Side-chain replacements in a nanobody designed against a ferredoxin domain

The target is a (2Fe-2S) ferredoxin domain-containing protein from the Terrabacteria group of bacteria. The binding site spans one face of a helix, a neighbouring strand and the loops around them. The binder is a 125-residue nanobody.

Target sequence: MDKLEVSICVGSSCHLKGSREVIEEAREQIDRLHLQDKIELKAAFCFGQCGHDGVTFKINDEIIPGITKEKVASLFEDTILPLVK

Starting nanobody: EVQLVESGGGLVEAGGSLRLSCVASGLTESIGSEAWFRQVPGQEREFVSHISVLFGFYYYADSVKGRFTISRDNAKNAMYLQMNELKPDDTAVYYCAADRDPFSLNPHPENFDFWGQGTQVTVSS

In silico complex, binder last:
Amino acid sequence: MDKLEVSICVGSSCHLKGSREVIEEAREQIDRLHLQDKIELKAAFCFGQCGHDGVTFKINDEIIPGITKEKVASLFEDTILPLVK
Amino acid sequence: EVQLVESGGGLVEAGGSLRLSCVASGLTESIGSEAWFRQVPGQEREFVSHISVLFGFYYYADSVKGRFTISRDNAKNAMYLQMNELKPDDTAVYYCAADRDPFSLNPHPENFDFWGQGTQVTVSS
């Protein structure tokens, strides 16, 4: 089965806005939710989508800006979990 | 092709320290990230630590946080794992691995294209 691709923007603007902490939290959520075999986590360059107060995710070709460290858990529960099989 | 060679393994008493090295040669510009894994015979390879060459991010398994430090010398194409406060449970063959995709953040072994031959670390109680 194909894994769900979850990309996190690591461009210089998003890097300054805490992409490292957001990536760490995403990896922790994958471990907590046992999604290692279902998700392919990747870095990506934002195509002009670096939000003002958060990091941009790309999930299944949808671009979701404005993700802070505190929002990562709900992103996994509300958006990512329903997409994995 | 990339070749990875580990060194620095050995026998050490519990509480001691070792420093592992992984030197890359060949088409090293294709390396996007590097990681340390370890394996006890009869068990799956266990993630230890991961470092992004391009972005400078680093990550650790919970079991080694605070005791192990990953670093990289880009000029030498060398990766290091400083292992402190070693415990008998750290006994394993340690492998370095490299991934061609500079954008992969997955620490799963199947995502790594190149592997070293491994170096034995044995921690006596």

The target helix presents L16, S19, R20, I23, E24, R27, E28 and D31, and the strand runs from I39 to A43. Target loops add V10, Q36, D37 and F45. The nanobody meets the helix mainly with CDR2 and the strand with CDR3.

All structures and binding outcomes here are computed, not measured. Each variant carries several nanobody replacements and is compared with the parent sequence, the best design up to that point. Numbering is sequential along each chain and follows no antibody scheme.

1. The nanobody carrying F55L/L105F is predicted to underperform the parent sequence. In the parent, F55 of CDR2 rests against target V10, A43 and F45. L105 of CDR3 lies among target I23, L41, K42 and A43, while its backbone hydrogen-bonds to L41 and R27. The variant cannot be placed reliably on the target, so its contacts are unknown. A phenyl ring may fit poorly between helix and strand, although F55L could also contribute.

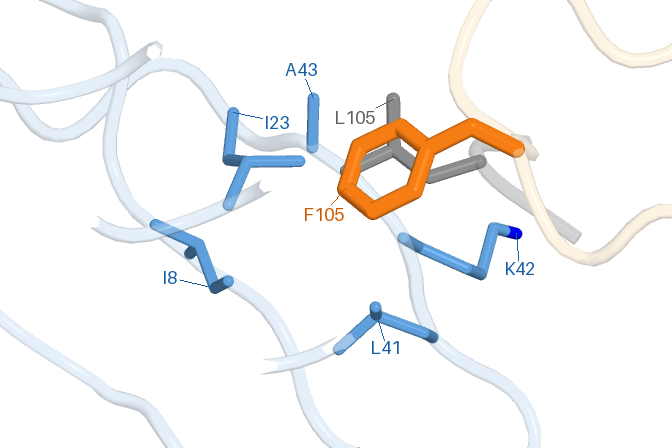
L105F beside target I23, L41, K42 and A43, with the old side chain gray, the new one orange and target residues blue. Dashes in these pictures mark polar contacts in a single prediction; a bond that most other predictions lack is treated as absent in the text.

2. With H50Q/F55G/Y58W/F103R installed, the nanobody is expected to be an equivalent binder, and the parent stays. Q50 hydrogen-bonds to target R27, which the histidine only grazed, and W58 keeps the contact with target R20 and adds a backbone hydrogen bond. G55 gives up the phenylalanine's hydrophobic contacts. R103 leaves target F45 and forms a salt bridge with E5, at the cost of approaching the like-charged K42, but retains the backbone hydrogen bond to A43. Gains and losses may cancel.

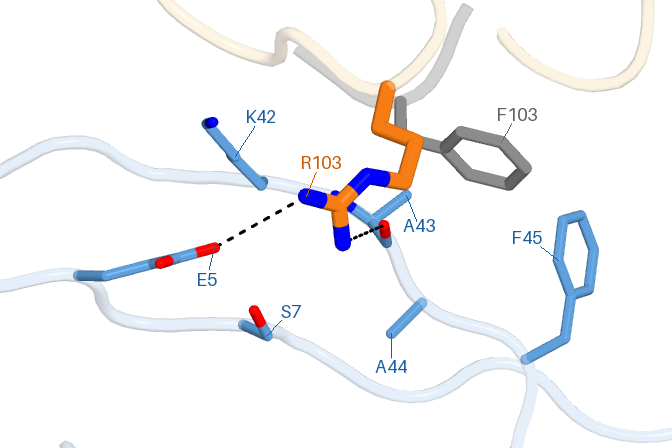
F103R with target E5, K42, A43 and F45.

3. The F57L/E110K variant's affinity is estimated to be close to that of the parent sequence, which is retained. F57 spreads across target V10, R20 and I23, whereas the smaller leucine touches L16. In CDR3, K110 turns a like-charge encounter with target D37 into a salt bridge. The better charge pairing may offset reduced packing, or neither change may matter much.

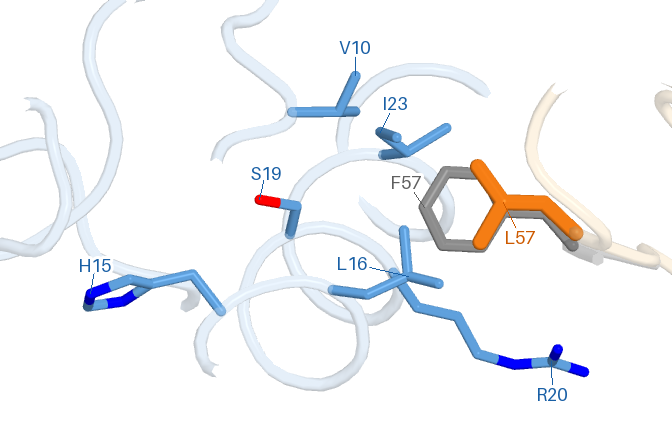
F57L with target V10, L16, R20 and I23.

4. The F103S/S104G variant is predicted to bind less well than the parent sequence, and its position on the target is uncertain. F103 normally covers target A43 and F45, while S104 only brushes L41 and K42. Serine offers little nonpolar surface, and glycine makes a backbone more flexible. Together they may loosen the stretch of CDR3 that pairs with the target strand.

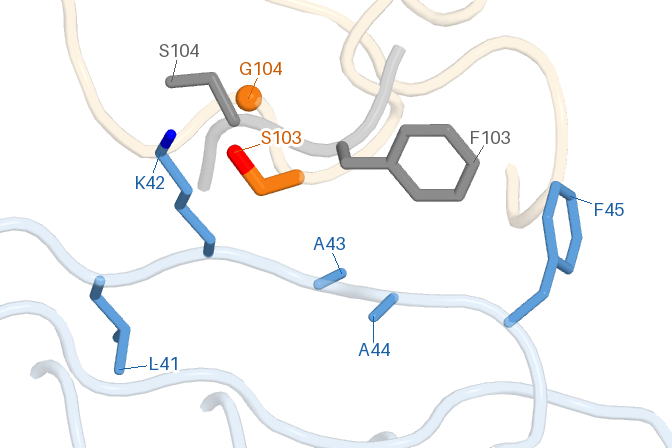
F103S/S104G beside the target segment from L41 to F45.

5. With P107Q/H108K, the nanobody is expected to be an inferior binder. In the parent, P107 leans on target R27, and H108 lies at the fringe of Q36 and D37. No dependable model of the new complex emerges. Glutamine removes proline's backbone restraint and compact nonpolar surface, a possible cost that a lysine near the acidic D37 does not appear to repay.

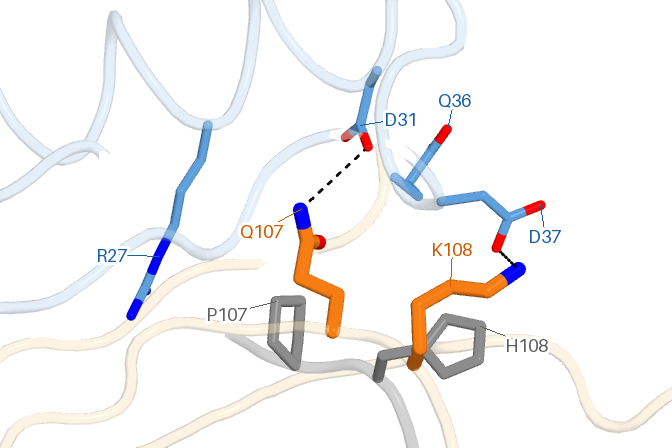
P107Q/H108K with target R27, D31, Q36 and D37.

6. The estimated affinity of the F103W/L105K variant is lower than that of the parent sequence. Both positions face the target strand, and the variant's contacts remain unresolved. Tryptophan adds bulk beside target A43, while lysine brings a positive charge to the largely nonpolar surface of I23, L41 and A43, with K42 nearby. Either could disturb the fit.

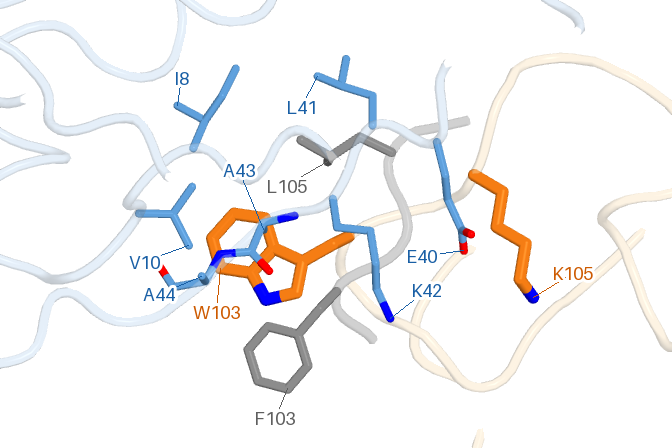
F103W/L105K laid onto the earlier design's pose, near target V10, L41, K42 and A43.

7. The nanobody bearing F57E/L105T is predicted to fall short of the parent sequence, and no binding mode is established. Both original side chains touch target I23, one from CDR2 and the other from CDR3. Glutamate is charged and threonine is short and polar, so the likely cost is poorer cover for this hydrophobic patch, even though E57 could in principle pair with target R20.

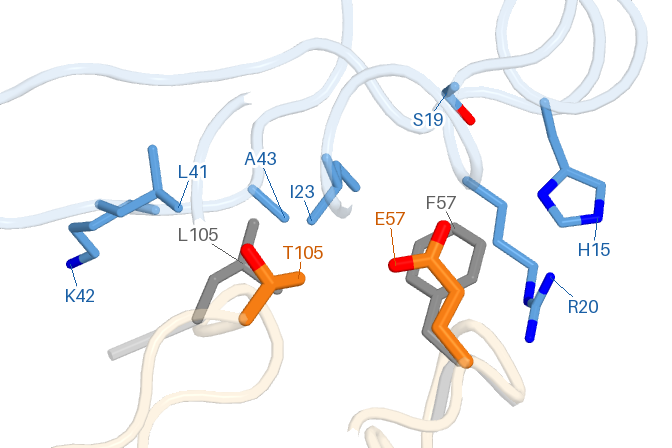
F57E/L105T laid onto the earlier design's pose, near target R20, I23, L41 and A43.

8. With H50R/L105F in place, the nanobody is expected to be the weaker binder, and it has no well-defined placement. H50 sits at the edge of target R27, so an arginine could bring like charges together. L105F has now accompanied a loss with two different partners, which strengthens the suspicion that the ring suits the leucine's site poorly.

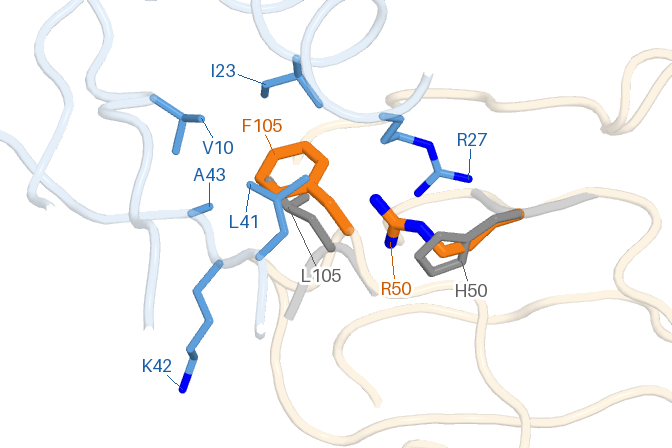
H50R/L105F laid onto the earlier design's pose, near target I23, R27, L41 and A43.

9. The F57I/S104A/L105I/E110Y variant's affinity is estimated to be below that of the parent sequence. Positions 57 and 105 stay hydrophobic, position 104 stays small, and the acid near target D37 is removed, yet the complex cannot be modelled with confidence. Isoleucine branches closer to the backbone than leucine or phenylalanine, so shape may matter as well as hydrophobicity around target I23. The four effects cannot be separated.

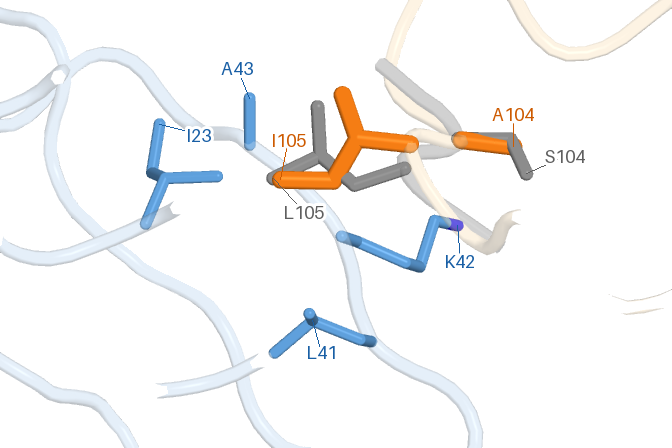
S104A/L105I with target I23, L41, K42 and A43.

10. The nanobody carrying Y59F/P107Y is predicted to outperform the parent sequence, and it becomes the new parent. F59 touches target I23, E24 and R27 just as the tyrosine did. Y107 keeps the proline's contact with target R27, hydrogen-bonds to that residue's backbone, and reaches D31 with both packing and a hydrogen bond. Tyrosine can lie along an arginine while offering its hydroxyl to an acid, so P107Y is the more likely source of the gain.

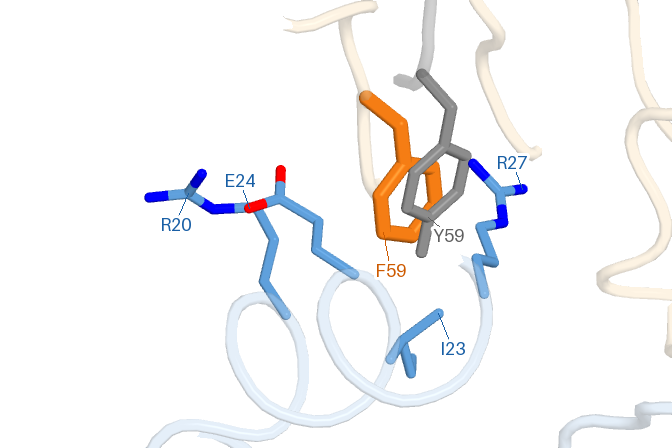
Y59F with target R20, I23, E24 and R27.

11. With F57I/L105Q/N106A/Y107D installed, the nanobody is expected to be a far inferior binder, and its contacts cannot be assigned. The replacements remove the ring over target V10, R20 and I23, make position 105 polar, and delete the amide with which N106 hydrogen-bonds to the backbone of target L41. D107 also puts an acid where tyrosine bonded to target D31. The large loss probably has several causes.

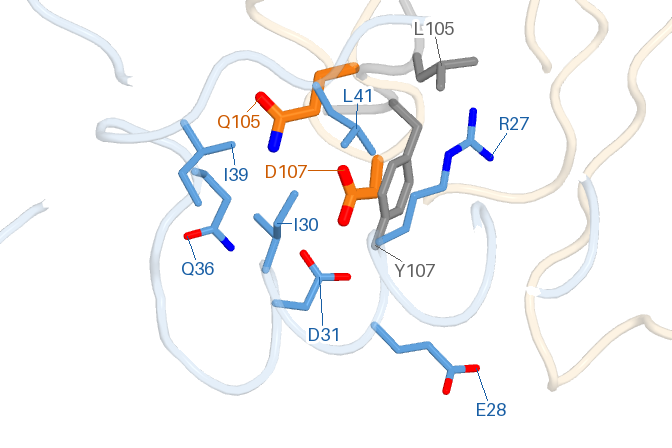
L105Q/Y107D laid onto the earlier design's pose, near target R27, D31, I39 and L41.

12. The F57H/F59N variant's affinity is estimated to be lower than that of the parent sequence. The two phenylalanines cover a path from target V10 across R20 and I23 to E24 and R27. Smaller, more polar side chains presumably cover this surface less well, although the variant's placement is too uncertain to confirm it.

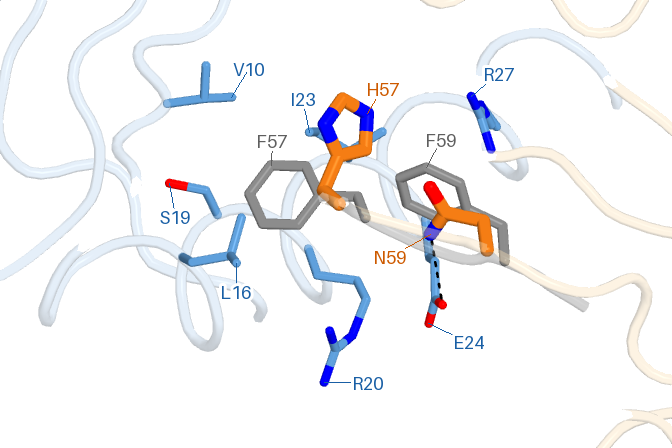
F57H/F59N with target V10, R20, I23, E24 and R27.

13. The nanobody bearing F57M/D101Q/N106Y/H108W is predicted to bind far less well than the parent sequence, with no trustworthy geometry. Methionine replaces a flat ring with a flexible chain, and Q101 cannot keep the aspartate's salt bridge to target K42. Bulky aromatics displace N106, which bonds to the backbone of target L41, and H108, which rests on Q36. Both variants that replace N106 fare very poorly, but both also replace F57.

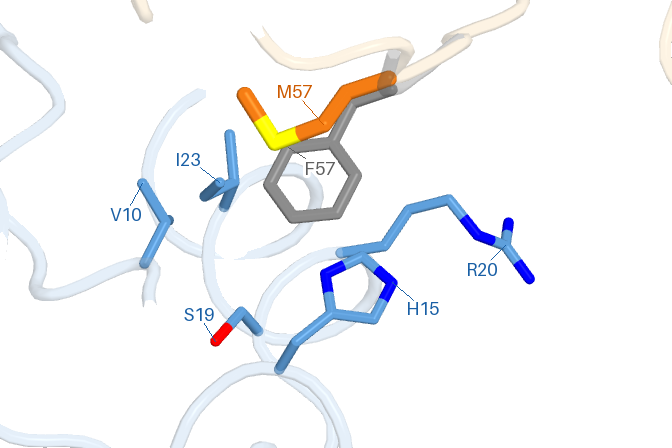
F57M laid onto the earlier design's pose, near target V10, S19, R20 and I23.

14. With F55Y/F103V, the nanobody is expected to be an equivalent binder, so the parent is unchanged. Y55 keeps target F45 but loses V10 and A43, and nanobody F57 loses contact with target R20 and I23. V103 trades target F45 for K42 and A43 while preserving the backbone hydrogen bond to A43. As in variant 2, position 103 appears not to need a ring. The contacts do not explain why the losses in CDR2 cost so little.

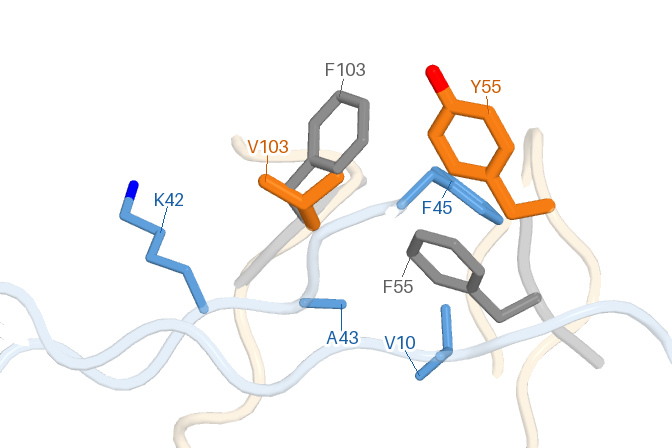
F55Y/F103V with target V10, K42, A43 and F45.

15. The S52W/F59Y variant's affinity is estimated to be higher than that of the parent sequence, and both replacements are carried forward. The restored Y59 keeps target I23, E24 and R27, and now also touches R20 and hydrogen-bonds to its backbone. Nanobody Y58 engages R20 too, and N106 gains a hydrogen bond to target E40. W52 only skims target R27, where serine made no lasting contact. Since the starting Y59 lacked the bond to R20, the tryptophan may help indirectly by positioning CDR2.

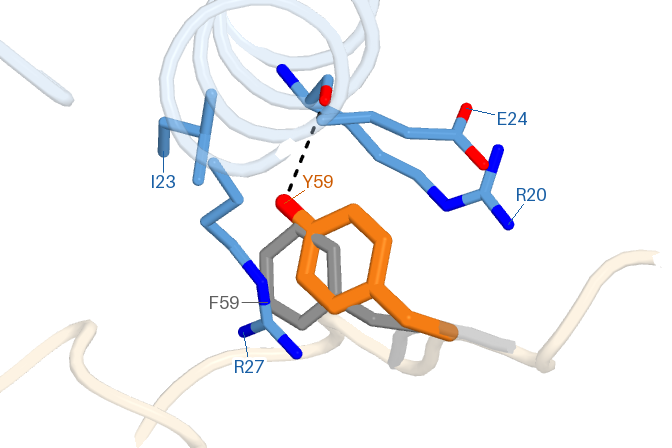
F59Y with target R20, I23, E24 and R27.

16. The nanobody carrying S33A/F103V/S104R/H108M is predicted to outperform the parent sequence, and it is adopted. R104 forms a salt bridge with target E40, which serine scarcely reached. V103 holds the backbone bond to target A43 and gives up F45, which nanobody L54 now touches. M108 stays against target Q36 but loses the histidine's hydrogen bond to D31, and position 33 in CDR1 has no stable target contact before or after. Nanobody N106 and Y107 lose their bonds to target E40 and the R27 backbone, respectively. The new salt bridge is a plausible source of the gain, though no variant isolates it.

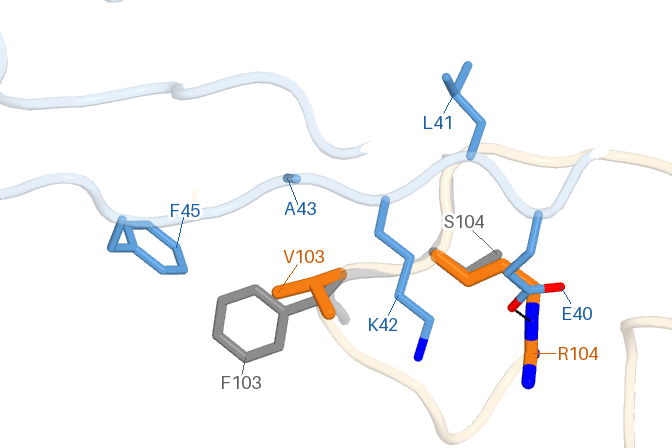
F103V/S104R with target E40, K42, A43 and F45.

Variant 16 is the best design overall. It differs from the start by S33A/S52W/F103V/S104R/P107Y/H108M, its complex is modelled with confidence, and it is predicted to bind far better than the starting nanobody.

Final nanobody: EVQLVESGGGLVEAGGSLRLSCVASGLTESIGAEAWFRQVPGQEREFVSHIWVLFGFYYYADSVKGRFTISRDNAKNAMYLQMNELKPDDTAVYYCAADRDPVRLNYMPENFDFWGQGTQVTVSS

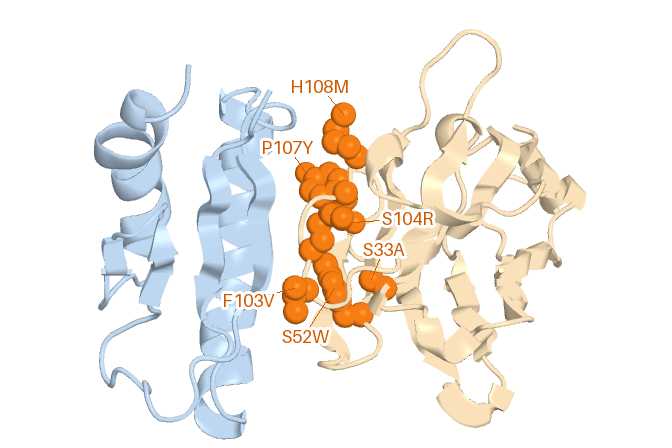
The final complex, with the target pale blue, the nanobody pale orange and side chains that differ from the start as orange spheres.

Along the target helix, the predictions favor aromatic side chains: nanobody F57 over target V10 and L16 to I23, Y59 along R20 to R27, and Y107 against R27 and D31, with W52 as possible support. Between helix and strand they favor leucine at 105. Every variant that replaces it is predicted to be weaker, although none changes it alone.

Along the target strand, the predictions favor backbone pairing from nanobody positions 103 and 105 to target A43 and L41, assisted by the amide of N106. Complementary charges lie beside these bonds, with nanobody D101 facing target K42 and R104 facing E40. Positions 55 and 103 accept some variety, valine being sufficient at 103, and reversing the charge at 110 brings no evident benefit. The predictions weigh against polar side chains at 57, any change of size, shape or polarity at 105, loss of N106, an acid at 107 beside target D31, and the serine-glycine pair at 103 and 104.